# Reshaping a minibinder against an Enterococcus faecalis CHAP domain

The target was a CHAP domain-containing protein from Enterococcus faecalis: MADTKSNTEKSEKAIKLLADTLGKSINNGECYGLTAYYVEKMGGPQLMGSGKMNAWAIGSDYDWESHGWKVIKNPKPSDLKAGDVINWQGGGKIAISSYGHTGIIQSVEGNNTFKTFEQNAEKGRVSAEYTRKYEDNVITSLVRKIK

The starting design was a 75-residue minibinder: NAKLAWLTDAYEEDLRYAQANLPPGASNAEVEAAFQRLRNEFLPRVTEYFGLTPEETKELARLMREAERRMIARR

Predicted complex (target, then binder):
Amino acid sequence: MADTKSNTEKSEKAIKLLADTLGKSINNGECYGLTAYYVEKMGGPQLMGSGKMNAWAIGSDYDWESHGWKVIKNPKPSDLKAGDVINWQGGGKIAISSYGHTGIIQSVEGNNTFKTFEQNAEKGRVSAEYTRKYEDNVITSLVRKIK
Amino acid sequence: NAKLAWLTDAYEEDLRYAQANLPPGASNAEVEAAFQRLRNEFLPRVTEYFGLTPEETKELARLMREAERRMIARR
């Protein structure tokens, strides 16, 4: 059997990892805590305990490339991909507080719609699934594991 | 009301964020002014986004003011 070594395999691992968190309070029950758990399990930098606190700044706060991840700032709709950490600017509709908001893309659905795993949004301080719509200038970055 | 509790928690995060971004030694008046600006922005936004009823909006406003008073009292 040929091993394709594709991002599909990483996305499937990411999705299974996050599906197993549904309904549970991960780390501190905040959005940052779910993303920190995901990044740790996928081999990224340590987000919690780093001294950084702003979810909107996750893409800028760490040396992602040294860990085999890439950052896409101010992404377009076509940039969104399953497994991406997605970070939102604060003070909006999705990221209600000024700290911003963060989650992980589960799937891209078309018509500027995508599904996510998030914590500490409308469904409370547990990992849950959401359906979101892309809006210009509200997503600060995507962070994607490439290795 | 779980929705209002969740929104109040988000507002308390914003209060902490606003206070942390003031200079050390900010007066109570400066903190109160920052909180008022935040309240005036936050409440209409979440009312519209979540479709709060007038009753829910009034109760959220009360909870937000209560959170502000607690935070000022802890200074």

The site was made of target loops. The binder's first helix lay along the target's Ile96 to Tyr99 and Asn120 to Glu122, near Glu30, while its second helix met Gly91 to Lys93, Ile96 and Glu122. Nothing here was measured in a laboratory; all structures and binding effects were computational predictions.

## Step 1: E12R/E13K

We began with two swaps in helix 1. The binder's Glu12 had no lasting target contact, while Glu13 hydrogen-bonded to the target's Ser97 and Asn120 and rested against Tyr99, close to the like-charged Glu30.

Predicted affinity was essentially unchanged, and the starting design stayed. Arg12 found no partner. Lys13 kept the Tyr99 contact and formed a salt bridge with Glu30, but lost both hydrogen bonds, so gain and loss may have cancelled.

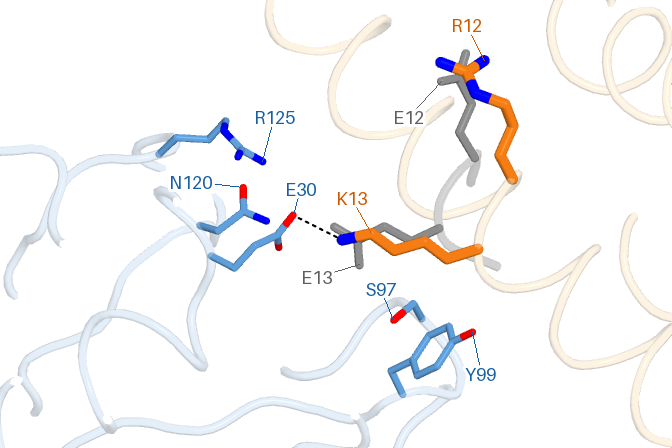
E12R/E13K near Glu30, Ser97 and Asn120, with old side chains gray, new ones orange and target residues blue. These views use one predicted model apiece and draw its polar contacts as dashes; the text goes by what most predictions agree on, which may be fewer bonds.

## Step 2: W6H/Y49D

In helix 1, Trp6 touched the target's Ile96, Ala121 and Glu122 and hydrogen-bonded to the Ala121 backbone. In helix 2, Tyr49 lay against the target's Lys93 and bonded to its backbone.

The calculation favored this pair, which became the best design so far. His6 preserved all of tryptophan's contacts with a smaller ring. Asp49 lost the hydrogen bond but stayed against Lys93, whose positive charge may suit an acid. Neither swap could be credited alone.

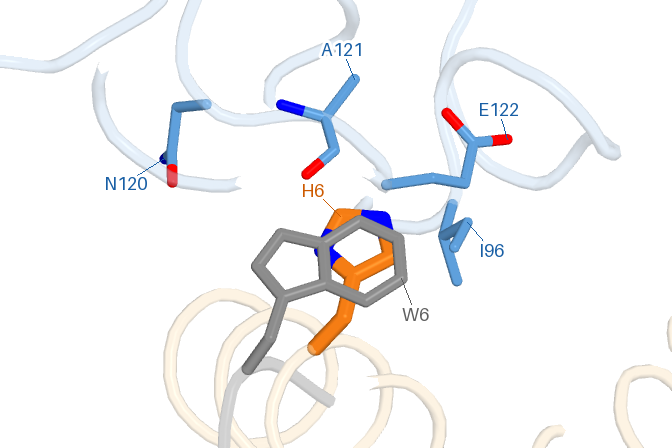
W6H beside the target's Ile96, Ala121 and Glu122.

## Step 3: F50E

Phe50, in helix 2, now sat against the target's Lys93 and Ile96. Replacing it with glutamate was expected to reduce affinity sharply, and no reliable complex emerged. A charged group was probably a poor substitute for a broad nonpolar ring beside isoleucine.

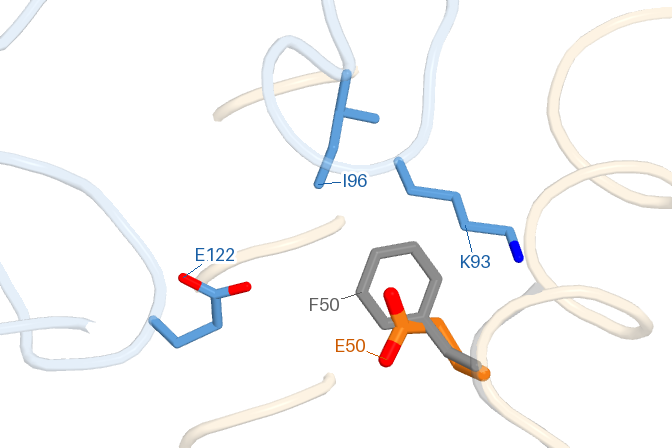
F50E laid onto the earlier design's pose, with the target's Lys93, Ile96 and Glu122.

## Step 4: Y17W/R45A

Tyr17, in helix 1, leaned on the target's Ser98 and Tyr99. Arg45, in helix 2, touched the target's Gly91 and hydrogen-bonded to the backbones of Gly91, Gly92 and Ile96.

The pair was strongly disfavored, and the binder could not be placed with confidence. Alanine cannot make arginine's bonds, and tryptophan may have been too bulky, but the two effects were inseparable.

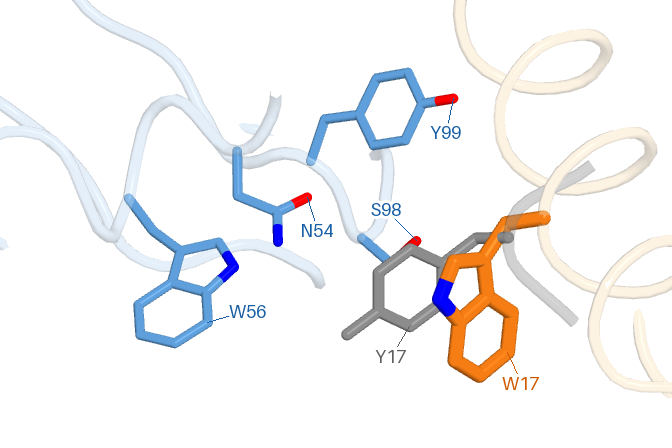
Y17W with the target's Asn54, Trp56, Ser98 and Tyr99.

## Step 5: F42Q

Phe42, also in helix 2, touched only the target's Ile96. With glutamine there, predicted affinity fell steeply and the binding geometry became uncertain. A flexible polar amide presumably covered isoleucine less well than an aromatic ring.

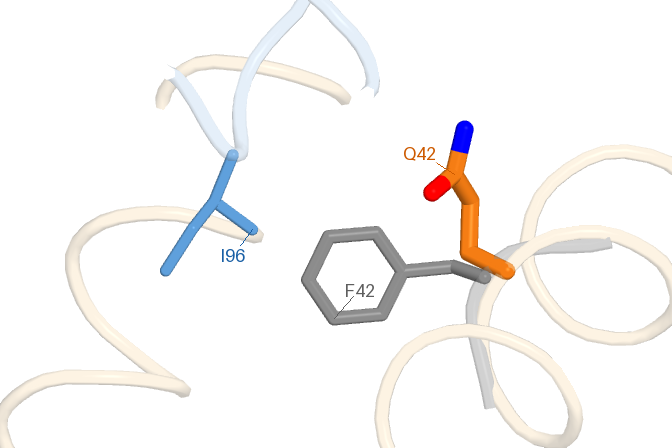
F42Q laid onto the earlier design's pose, beside the target's Ile96.

## Step 6: F50V

Next, valine replaced Phe50 against the target's Lys93 and Ile96. The calculation heavily disfavored it and gave no trustworthy arrangement. Being nonpolar was evidently insufficient; short, branched valine probably lacked the ring's reach.

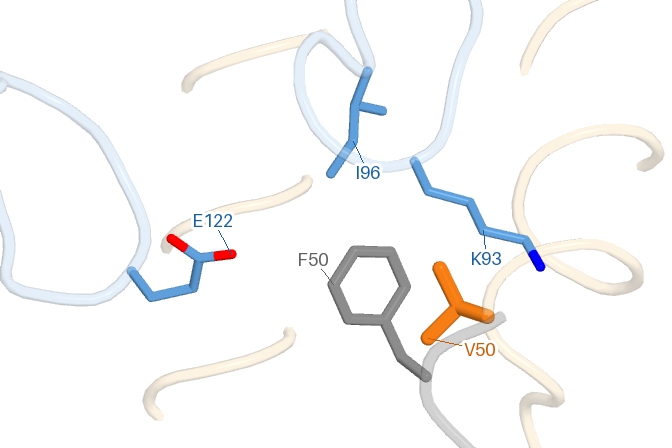
F50V with the target's Lys93, Ile96 and Glu122.

## Step 7: Y17I

Here isoleucine replaced Tyr17, the ring lying on the target's Ser98 and Tyr99. A large reduction in affinity was expected, without a dependable model of the complex. A branched aliphatic side chain may have been unable to reproduce tyrosine's flat contact.

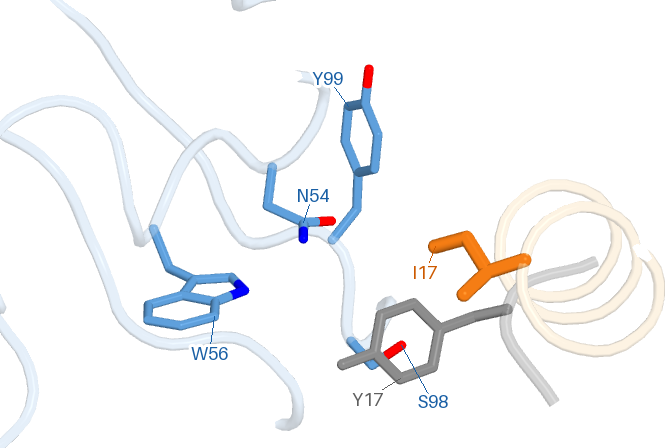
Y17I near the target's Ser98 and Tyr99.

## Step 8: D9N

Asp9, in helix 1, had no steady partner on the target. Changing it to asparagine was expected to enhance affinity greatly, and this became the best design so far.

Asn9 hydrogen-bonded to the target's Asn120, although the binder's Arg45 lost its bond to Gly92. An amide can donate hydrogen bonds as well as accept them, and it removed a negative charge not far from the target's Glu30. Both features may have helped.

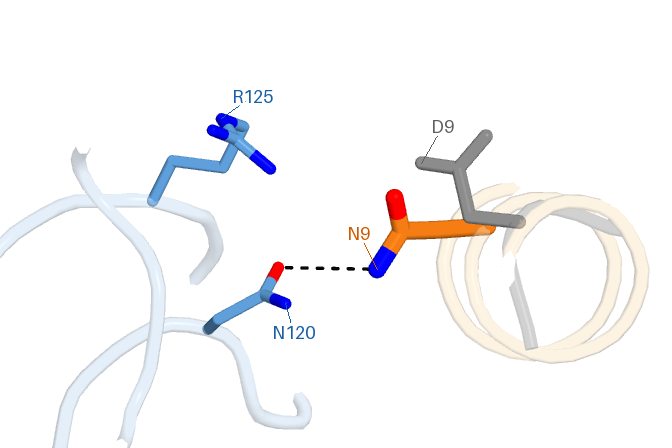
D9N with the target's Asn120 and Arg125.

## Step 9: E13K

Lysine now entered position 13 on its own. Glu13 had been bonding to the target's Ser97 and Asn120 and touching Ser97 and Tyr99, with Glu30 nearby.

This time the swap was strongly disfavored. Lys13 touched Ser97 and bonded to the Gly100 backbone, but made no salt bridge with Glu30. The binder's His6 also lost its bond to Ala121, and Asp49 left Lys93. Without the bridge seen in step 1, little seemed to offset the loss of glutamate's bonds.

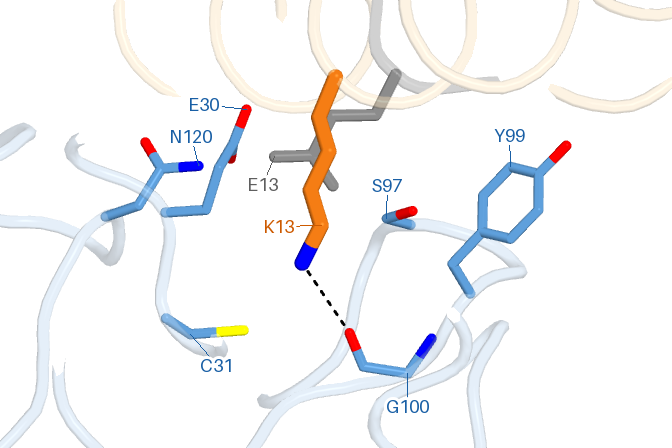
E13K among the target's Glu30, Ser97, Gly100 and Asn120.

## Step 10: H6R/V46Q

His6 contacted the target's Ile96, Ala121 and Glu122 and bonded to the Ala121 backbone, while Val46 in helix 2 only grazed Ile96.

Together the swaps were expected to reduce affinity substantially. Arg6 gained a salt bridge with Glu122 and a bond to the Lys93 backbone but left Ala121, and Gln46 remained marginal. The binder's Arg45 lost its bonds to Gly91 and Ile96, and its Arg16 lost a salt bridge with Glu30. The new interactions apparently did not repay these losses.

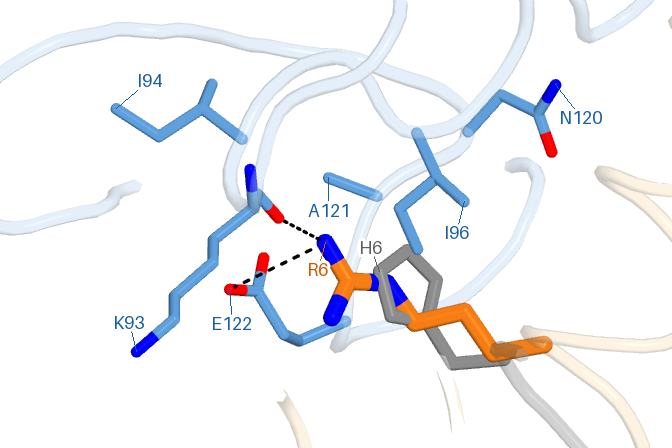
H6R with the target's Lys93, Ile96, Ala121 and Glu122.

## Step 11: A10S/E13L

Ala10, in helix 1, sat against the target's Ile96, one turn from Glu13 and its bonds to Ser97 and Asn120.

The calculation disfavored the combination. Ser10 still touched Ile96, but Leu13 retained only a contact with Ser97. Leucine removed the like-charge pairing with Glu30, yet it cannot make glutamate's hydrogen bonds. That was a plausible cost, though serine may have contributed.

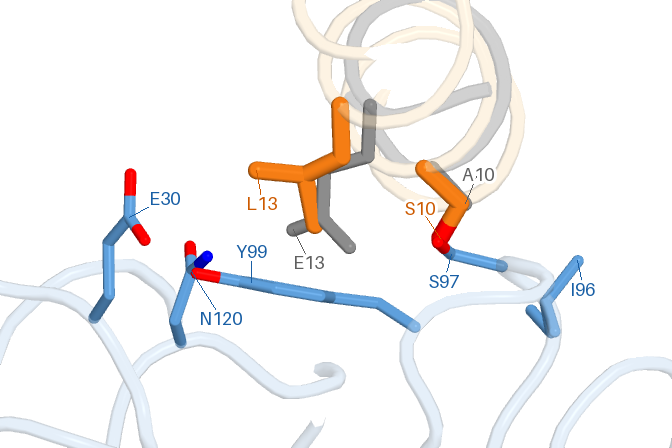
A10S/E13L near the target's Ile96, Ser97 and Asn120.

## Step 12: Y17H

Histidine was then tried for Tyr17, against the target's Ser98 and Tyr99. It was expected to reduce affinity. His17 still touched Tyr99, hydrogen-bonded to Asn54 and Ser98, and made a backbone bond to Tyr99. These additions did not compensate, suggesting that the size and shape of tyrosine's ring mattered more.

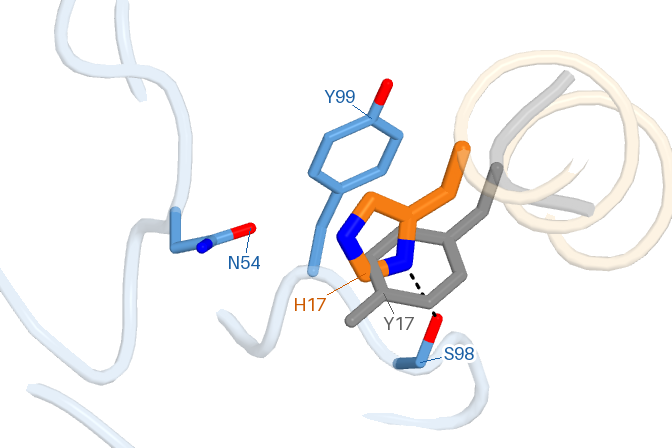
Y17H with the target's Asn54, Ser98 and Tyr99.

## Step 13: L7F/R45E

Leu7, in helix 1, just brushed the target's Ile96. Arg45 lay on Gly91 and bonded to the Gly91 and Ile96 backbones.

The pair was heavily disfavored and yielded no credible placement. Glutamate cannot donate hydrogen bonds to backbone carbonyls as arginine can, which offered one explanation, although the larger Phe7 could also have interfered.

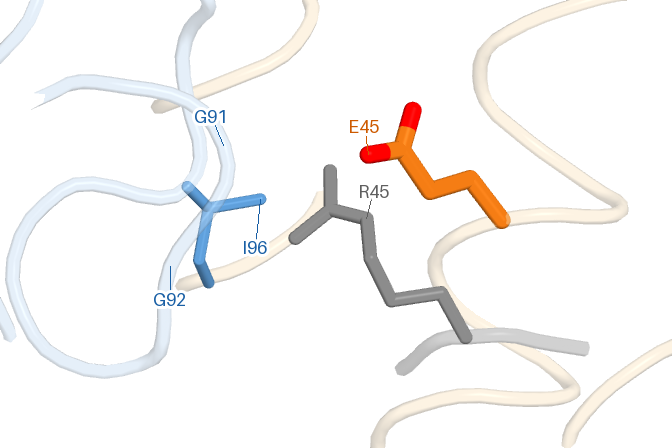
R45E with the target's Gly91, Gly92 and Ile96.

## Step 14: L38V/F42Y

Both swaps fell in helix 2, where Leu38 had no persistent target contact and Phe42 rested on the target's Ile96.

They were expected to enhance affinity and were carried forward as the best design so far. Tyr42 kept a ring on Ile96, Val38 made no steady contact, and the binder's Arg16 lost its salt bridge with Glu30. The contacts did not explain the gain or show which swap produced it.

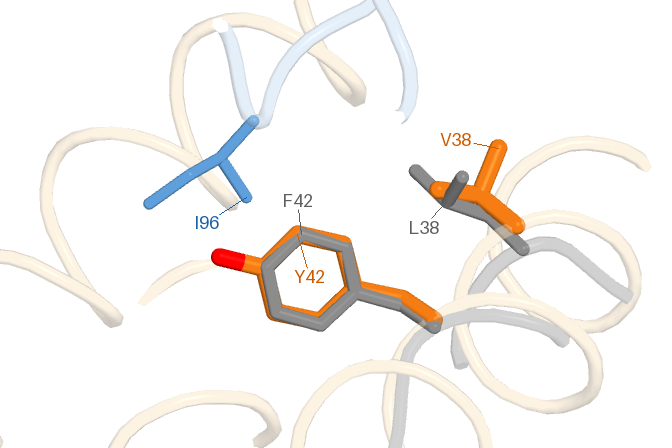
L38V/F42Y with the target's Ile96.

## Step 15: E13Y

Tyrosine next replaced Glu13, the partner of the target's Ser97, Tyr99 and Asn120. The calculation strongly disfavored it. Tyr13 bonded to Glu30, Asn120 and Arg125 and touched Glu30 and Tyr99, but lost Ser97 altogether. Glutamate's bridging of Ser97 and Asn120 may have been worth more than these new contacts.

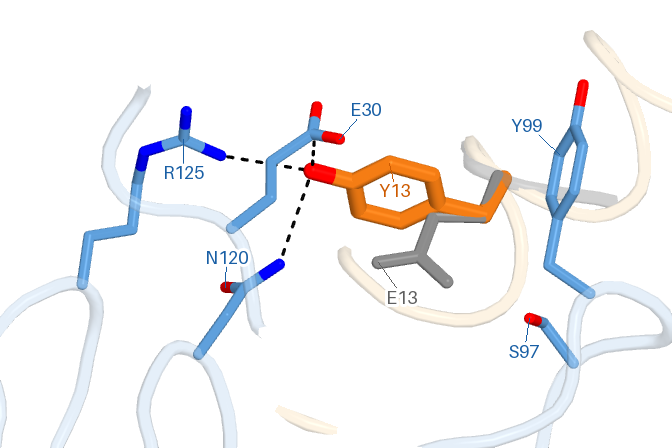
E13Y among the target's Glu30, Ser97, Tyr99, Asn120 and Arg125.

## Step 16: D49A/F50Y

The binder's Asp49 and Phe50 both touched the target's Lys93, and Phe50 also reached Ile96. Changing both was expected to reduce affinity sharply.

Ala49 hardly reached Lys93. Tyr50 stayed on Ile96 but exchanged its packing against Lys93 for a bond to that residue's backbone. The binder's Arg16 regained its bridge with Glu30 while nearing the like-charged Arg125. Poorer coverage of Lys93, through either swap, was a possible cause.

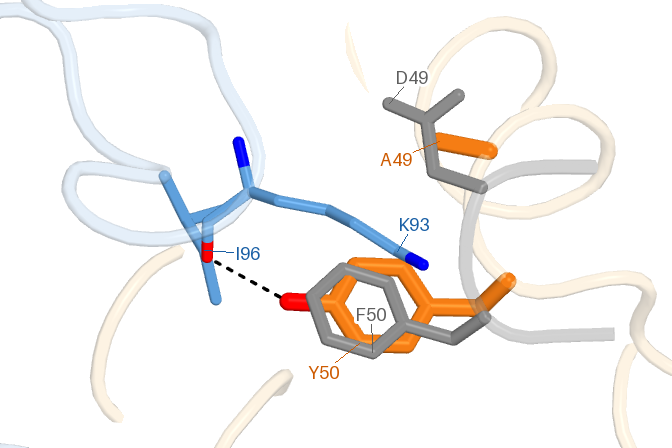
D49A/F50Y with the target's Lys93 and Ile96.

## Step 17: A10L/E13L

Leucines replaced Ala10, against the target's Ile96, and Glu13, bonded to Ser97 and Asn120. This was strongly disfavored, and no convincing complex formed. Step 11 had paired Leu13 with a small serine at a milder cost, so Leu10 may have crowded Ile96, though other swaps had intervened.

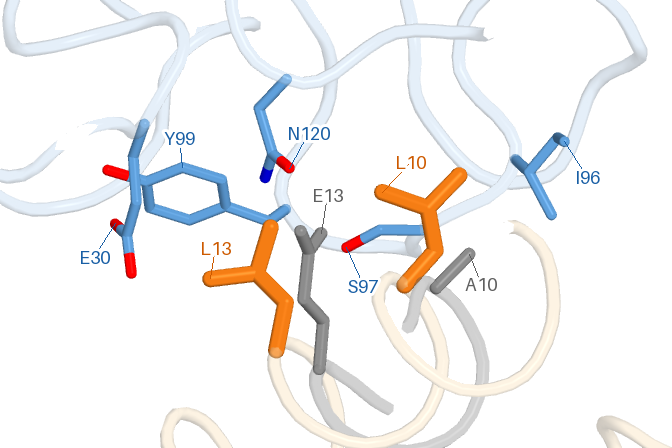
A10L/E13L near the target's Ile96, Ser97 and Asn120.

## The resulting design

The overall best came from step 14 and carried W6H/D9N/L38V/F42Y/Y49D: NAKLAHLTNAYEEDLRYAQANLPPGASNAEVEAAFQRVRNEYLPRVTEDFGLTPEETKELARLMREAERRMIARR

Its interface was modelled with confidence, and it was expected to have much higher affinity than the starting design.

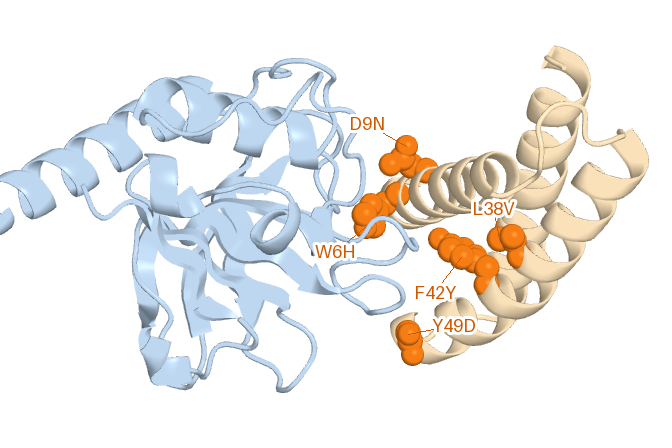
The whole final complex, with the target pale blue, the binder pale orange and side chains differing from the start as orange spheres.

## What this target wants

The predictions favored surrounding the target's Ile96 with rings at binder positions 6, 42 and 50 and a small residue at 10. Histidine served at 6, and phenylalanine or tyrosine at 42. Phenylalanine fared best at 50, as did tyrosine at 17 against Ser98 and Tyr99.

Around that core, they favored specific polar partners: a neutral amide at 9 for the target's Asn120, and glutamate at 13 for Ser97 and Asn120, despite nearby Glu30. The best design also held Asp14 on Ser98, Arg45 on the Ile96 backbone and Asp49 beside Lys93. Asp14 was never varied, however, and positions 45 and 49 changed only alongside others.

The calculations argued against replacing the rings at 17, 42 or 50 with nonaromatic side chains and, less directly, against adding bulk at 10 or removing Arg45. New hydrogen bonds or salt bridges brought no predicted gain at 13 or 17, or with arginine at 6, where they displaced existing contacts. The clearest single improvement came at 9, where an idle residue gained a partner.